Engineer: A tyrosine stands out amid the small, nonpolar side chains of this site on the exodeoxyribonuclease 7 small subunit from Chloroflexota.
The target, possibly a single domain, is MTAQSPVESYEHLYARLQEVVARLEAGELPLEETLQLYEQGVRLAAECQRLLDAAELRVRQLSAVDPGIDLFA
The starting minibinder is RRRRRRRRRRYRRALRRIIARFIRILKRYKKRLEEEIRRVEGSGGGDPELLKVLKRLERAFDRYISELEEILEEV

Here is the predicted structure of the unmutated complex.
């Protein structure tokens, strides 16, 4: 599983969040679809935050054992 | 060393900005929804099923705005 970099996962989810927000901003969706996009967007934002926090925690742990490792490098 | 720390700060700033924009969009829709609810209630004898749907949607927007505001505070 070589594609599990937190940066790659974060950028993927952030791009999806940008798409959700853009669709909502356009404002031409049925009411039910709009609600589903809002819920999806909230989940994407929470996941983006969790990935950034997890990457910072992992850097701190790796720096204690192997200084110089930076998952966002 | 500074370049890596600047990149993480950039990611957090970008995330804060998109979340703040999302909150503004939700608040705009909520305001329009509140106006529609008042219109339906004020006309007297409006469709009660429509009013139930509108009020459920208003509560959903409130939940989403609150959740996004909490995320924004933690980012």
């Amino acid at each position: 599983m070589t594609a599990q970099s937190p940066v790659e996962s974060y950028e993927h989810l952030y791009a999806r969040l940008q798409e959700v927000v853009a669709r909502l901003e356009a404002g031409e969706l049925p009411l039910e679809e709009t609600l589903q996009l809002y819920e999806q967007g909230v989940r994407l934002a929470a996941e983006c935050q969790r990935l950034l926090d997890a990457a910072e925690l992992r850097v701190r742990q790796l720096s204690a054992v192997d200084p110089g490792i930076d998952l966002f490098a | 060393r500074r370049r890596r720390r600047r990149r993480r700060r950039r990611y957090r700033r970008a995330l804060r900005r998109i979340i703040a924009r999302f909150i503004r969009i939700l608040k705009r829709y909520k305001k329009r929804l509140e106006e529609e609810i008042r219109r339906v209630e004020g006309s007297g004898g409006g469709d009660p099923e429509l009013l139930k749907v509108l009020k459920r949607l208003e509560r959903a927007f409130d939940r989403y705005i609150s959740e996004l505001e909490e995320i924004l505070e933690e980012v």

Analyst: That is target Y38, which both binder helices touch. The complexes are models, and every binding outcome is predicted from them rather than measured.

Engineer: Is the F61I mutant predicted to be a poorer binder than the start?

Analyst: No, a far better one, and it becomes the incumbent, the design we build on. In binder helix 2, either side chain rests against target Y38. Isoleucine may fit that ring more comfortably, but the contacts don't explain so large a gain.

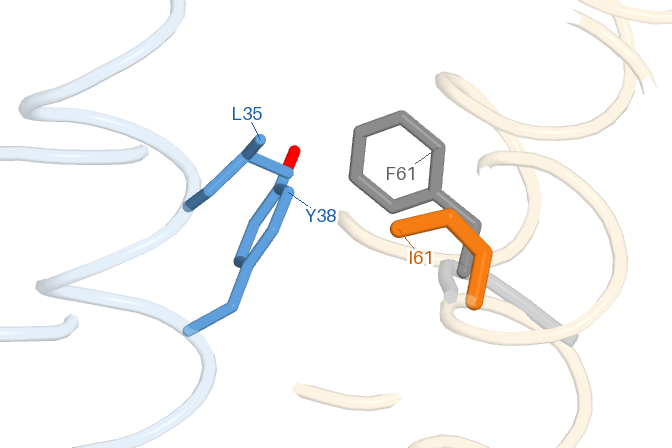
F61I, with the old side chain gray, the new one orange, and target L35 and Y38 blue. Here and below, any dashes link polar atoms that lie close in one sampled model; the text goes by what most predictions agree on, which may be fewer bonds.

Engineer: Does the mutant with R8K and R21M bind more tightly in the model?

Analyst: No, far less tightly. In binder helix 1, R8 forms salt bridges with target E56 and D70, whereas lysine meets target A55 instead. Methionine keeps R21's contact with target V21 but cannot pair with E25. Lost charge pairs probably matter, though neither substitution is isolated.

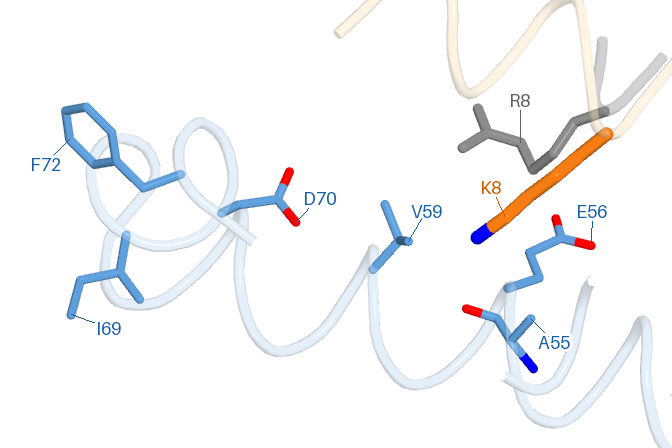
R8K beside target A55, E56, D70 and F72.

Engineer: What's F22W likely to do to binding?

Analyst: Likely diminish it greatly. F22, in binder helix 1, nestles among target V21, L24, Y38, G41 and V42. Tryptophan may be too bulky there, but the mutant cannot be placed reliably.

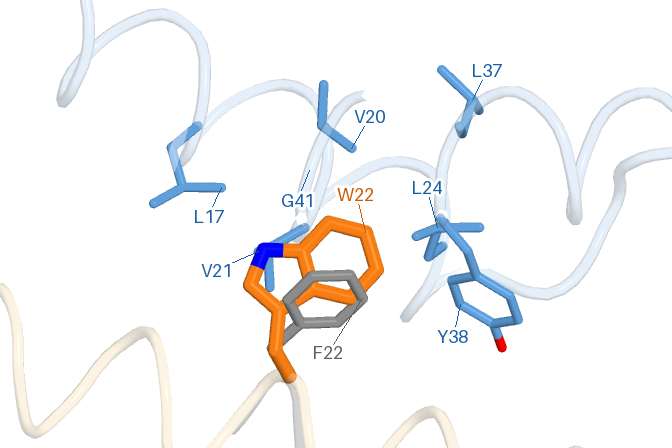
F22W among target V21, L24, Y38 and G41.

Engineer: What's the predicted effect of R12M?

Analyst: Negative. Methionine at this helix 1 position still touches target L52, but loses arginine's hydrogen bond to that residue's backbone and its salt bridge with target D53. Nonpolar contact alone seems a poor replacement.

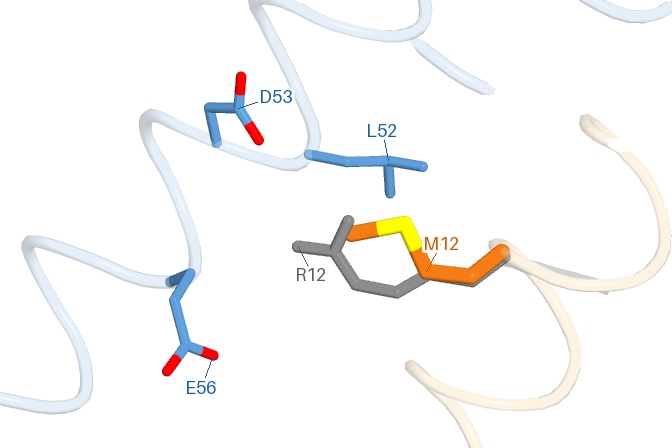
R12M near target L52, D53 and E56.

Engineer: Is the A14D mutant expected to bind more poorly than the incumbent?

Analyst: No, better, so it is carried forward with F61I. Like alanine, the aspartate in helix 1 lies against target Y14, although a backbone hydrogen bond disappears. The contacts offer no clear reason for the improvement.

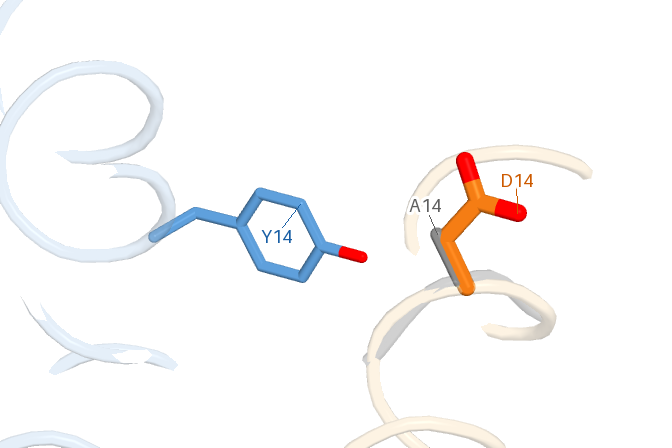
A14D against target Y14.

Engineer: Does Y64I tighten the predicted binding?

Analyst: No, it loosens it greatly. Isoleucine reaches target Y38, E39 and V42 from helix 2, just as tyrosine does, but binder F22 loses touch with target V42. The broad ring may fill this space better and support its neighbors.

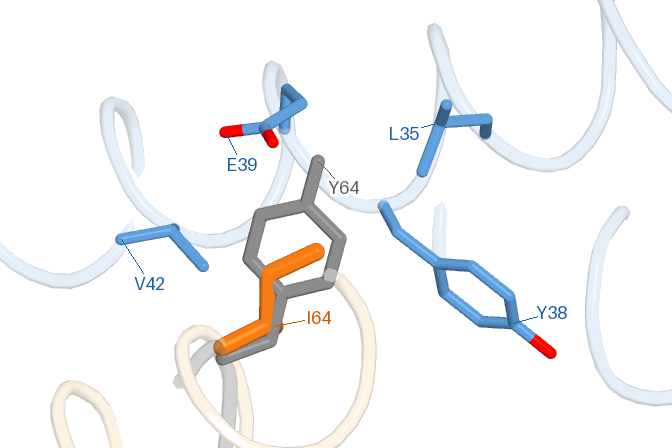
Y64I beside target Y38, E39 and V42.

Engineer: What are F22H and Y64V together likely to do to binding?

Analyst: Likely diminish it sharply, and the model settles on no dependable arrangement. A polar ring replaces F22 and a short side chain replaces Y64, plausibly undoing the packing around target Y38 and V42. Their effects can't be separated.

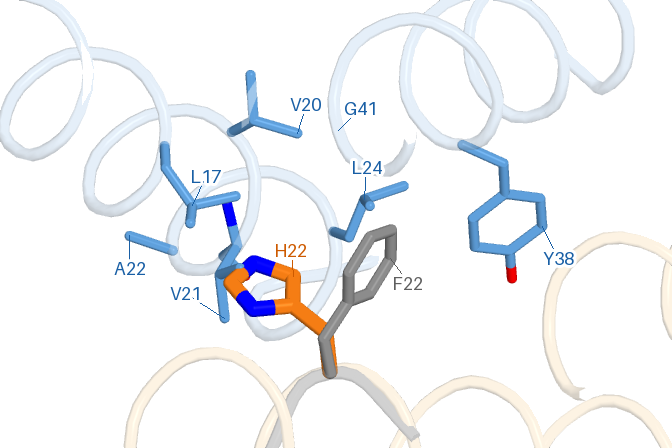
F22H, overlaid on the earlier design's pose, near target V21, L24 and Y38.

Engineer: What's the computed effect of E67Q?

Analyst: Neutral, so the incumbent stays. Both side chains touch target V42 from helix 2, and that contact presumably has no need of a charge.

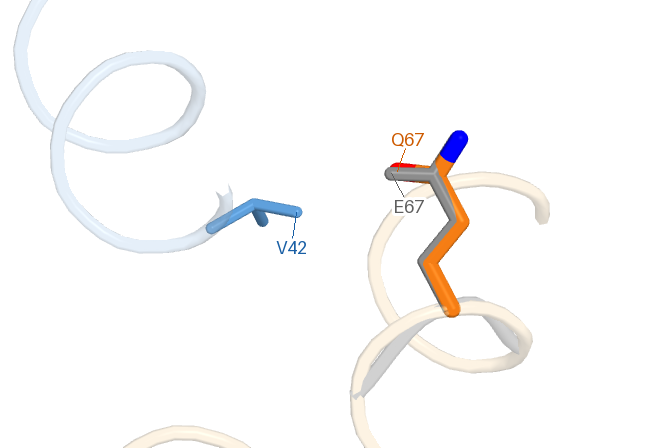
E67Q next to target V42.

Engineer: Is the L15I mutant a poorer binder in the prediction?

Analyst: Yes, much poorer. Leucine in helix 1 meets target C48 and Q49, while isoleucine keeps C48 and trades Q49 for target Y14. They are the same size, so branching close to the backbone may be what fits badly.

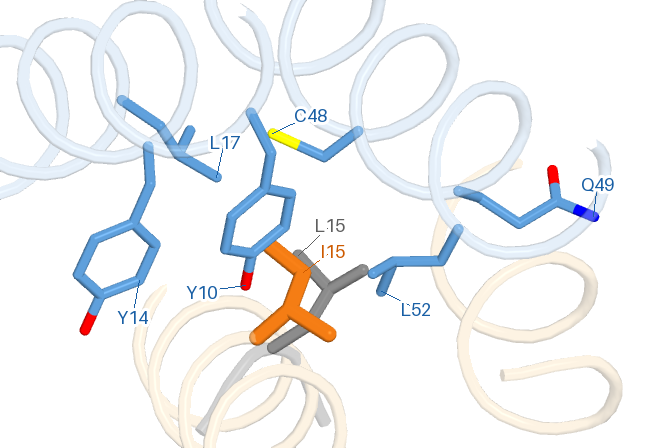
L15I among target Y14, C48 and Q49.

Engineer: Is the mutant with R12M and I18M predicted to bind more tightly?

Analyst: No, far less tightly. Binder position 12 loses salt bridges to target D53 and E56. Further along helix 1, M18 keeps isoleucine's contacts with target Y14, L17 and V21 and adds Q18. R12M is already unfavorable alone, so I18M's share is uncertain.

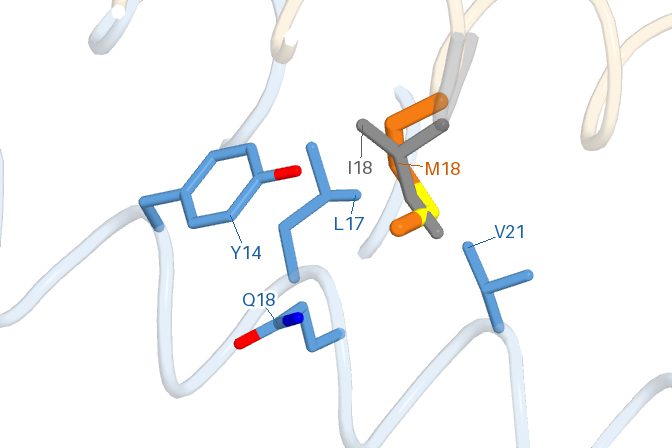
I18M beside target Y14, L17, Q18 and V21.

Engineer: What's R21Y likely to do to binding?

Analyst: Likely diminish it. Tyrosine lies against target V21 and E25, but offers E25 a hydrogen bond where arginine makes a salt bridge. That carboxylate appears to prefer a charged partner.

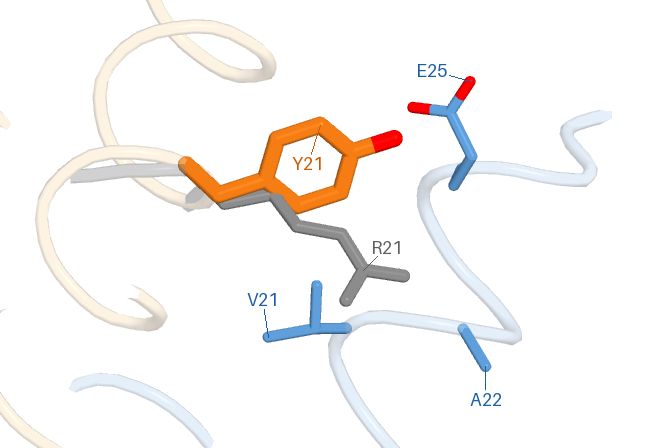
R21Y near target V21 and E25.

Engineer: What's the predicted effect of I19F with E67I, briefly?

Analyst: Strongly negative. In the incumbent, I19 in helix 1 touches target A45, and binder E67 touches target V42. The mutant's placement is too uncertain to read contacts from. Phenylalanine might crowd the interface, but either substitution could be responsible.

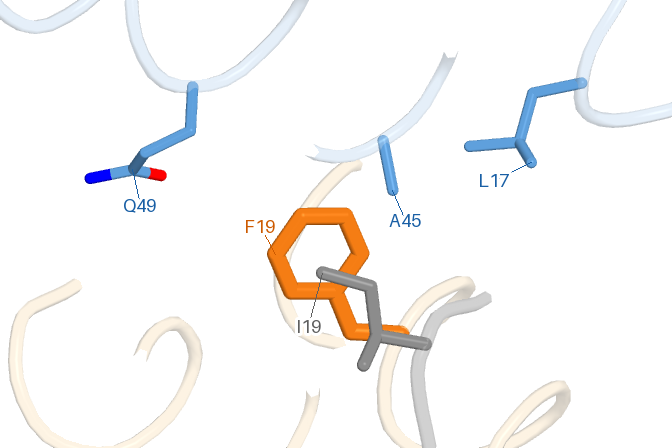
I19F near target L17, A45 and Q49.

Engineer: Is the D14Y mutant predicted to be a poorer binder?

Analyst: Yes, poorer. The binder's new tyrosine keeps the contact with target Y14 and restores the backbone hydrogen bond, so the contacts leave the decline unexplained.

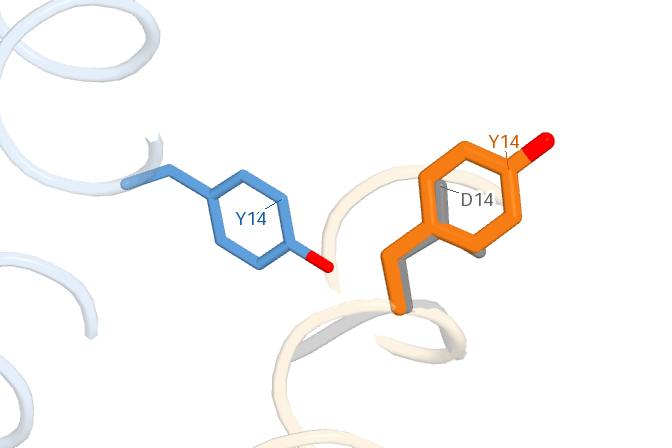
Binder substitution D14Y against target Y14.

Engineer: Does the mutant with L26A and A60R bind more tightly in the model?

Analyst: Yes, more tightly, and both substitutions join the incumbent. Alanine in helix 1 keeps leucine's contact with target Y38. In helix 2, arginine grazes target L35 and E39, where A60 has no steady partner, and elsewhere binder Y29 picks up target T34. Less bulk beside the target tyrosine or a positive charge near its glutamate might help, but neither substitution can be credited alone.

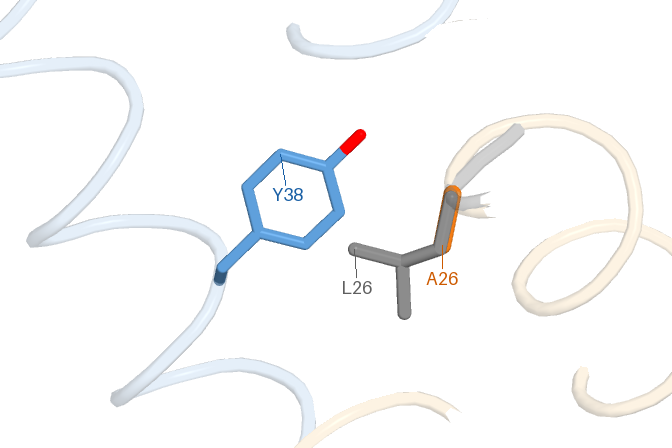
L26A beside target Y38.

Engineer: What's I18L likely to do to binding?

Analyst: Likely nothing much, so I18 stays. Leucine covers the same target Y14, L17 and V21 and adds Q18, while a few contacts shift elsewhere. This patch seems to accept either shape.

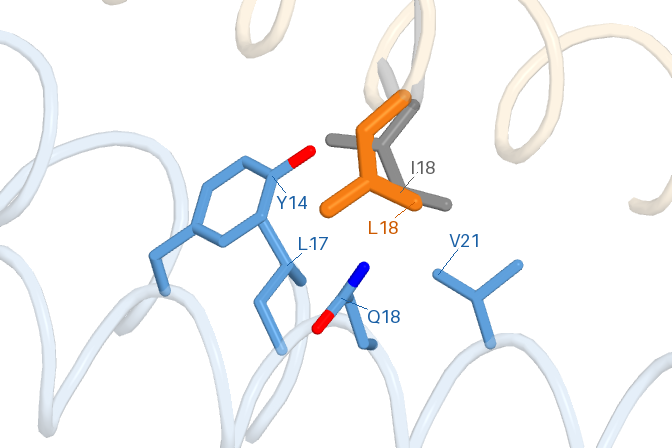
I18L among target Y14, L17, Q18 and V21.

Engineer: What's the expected effect of Y11K?

Analyst: Neutral, and it isn't kept. Lysine in helix 1 retains target Y10 and L52, loses F72, and turns the hydrogen bond with target E11 into a salt bridge. The charge pair may offset the missing ring.

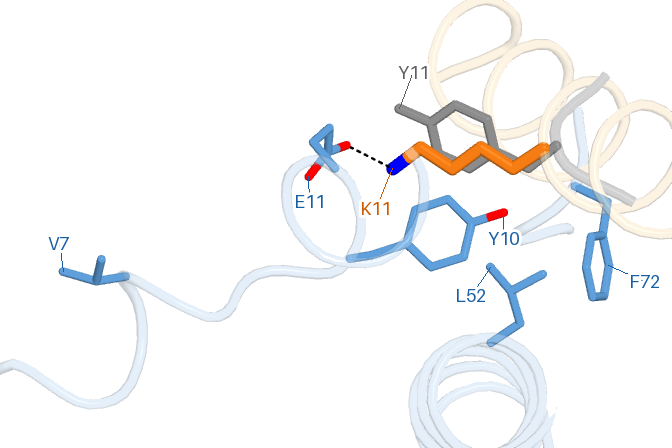
Y11K near target Y10, E11, L52 and F72.

Engineer: Is the R12K mutant computed to be a poorer binder?

Analyst: No, about equivalent, and R12 stays. Lysine gives up target L52 and D53 but pairs with target E56. Given the decline with methionine, a positive charge near these acids appears to be what counts.

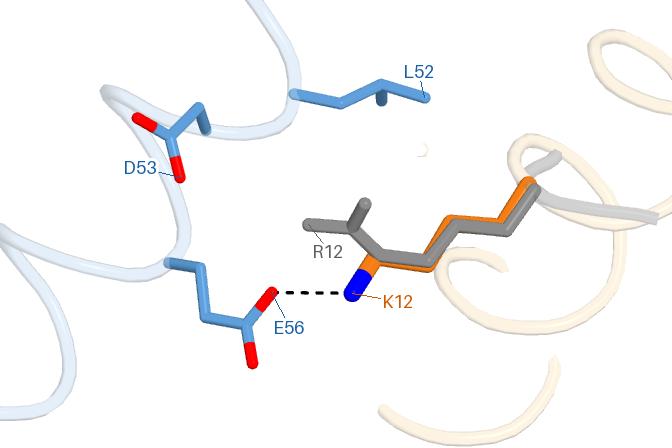
R12K beside target L52, D53 and E56.

Engineer: Is the F22A mutant expected to bind more tightly than the incumbent?

Analyst: No, less tightly. Alanine makes a backbone hydrogen bond to target Y38 but forfeits the ring's packing against target L17, V21, L24, Y38, G41 and V42. That probably leaves a nonpolar hollow unfilled.

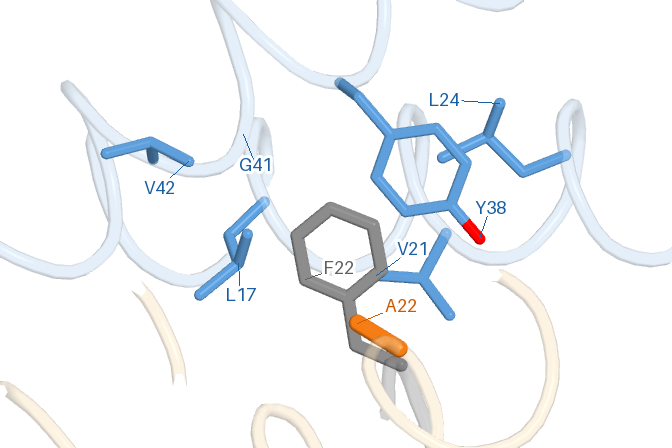
F22A among target L17, V21, L24, Y38 and V42.

Engineer: Which design is best overall?

Analyst: The one carrying A14D, L26A, A60R and F61I, predicted to bind far better than the start, with a confidently modeled interface.
Its sequence is RRRRRRRRRRYRRDLRRIIARFIRIAKRYKKRLEEEIRRVEGSGGGDPELLKVLKRLERRIDRYISELEEILEEV

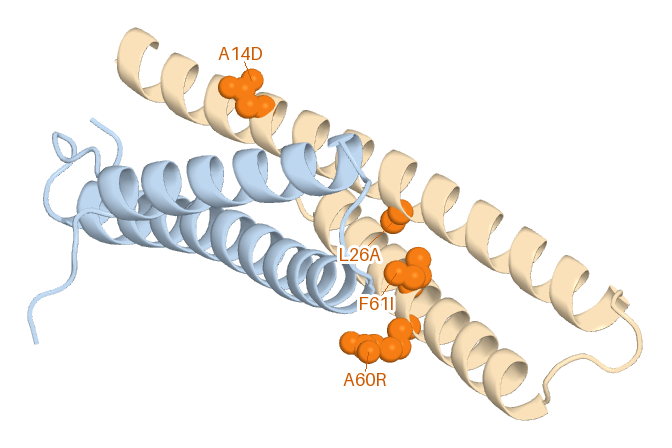
The final complex, with the target pale blue, the binder pale orange, and side chains that differ from the start as orange spheres.

Engineer: So what does this target want from a binder?

Analyst: The predictions favor a closely fitted nonpolar center. On the binder, that means phenylalanine at 22 and tyrosine at 64 around target Y38 and V42, leucine at 15 against target C48, and isoleucine or leucine at 18. Beside target Y38, they prefer isoleucine to phenylalanine at 61, and favor alanine at 26 when it comes with arginine at 60.

Around that center, they favor positive charges facing the target's acids: arginine or lysine at 12, arginine at 21, and possibly arginine at 8. Aspartate is preferred at 14 for unclear reasons, while 11 tolerates lysine and 67 glutamine. They argue against enlarging or removing the ring at 22, putting isoleucine at 15 or 64, and giving up the charge at 12 or 21.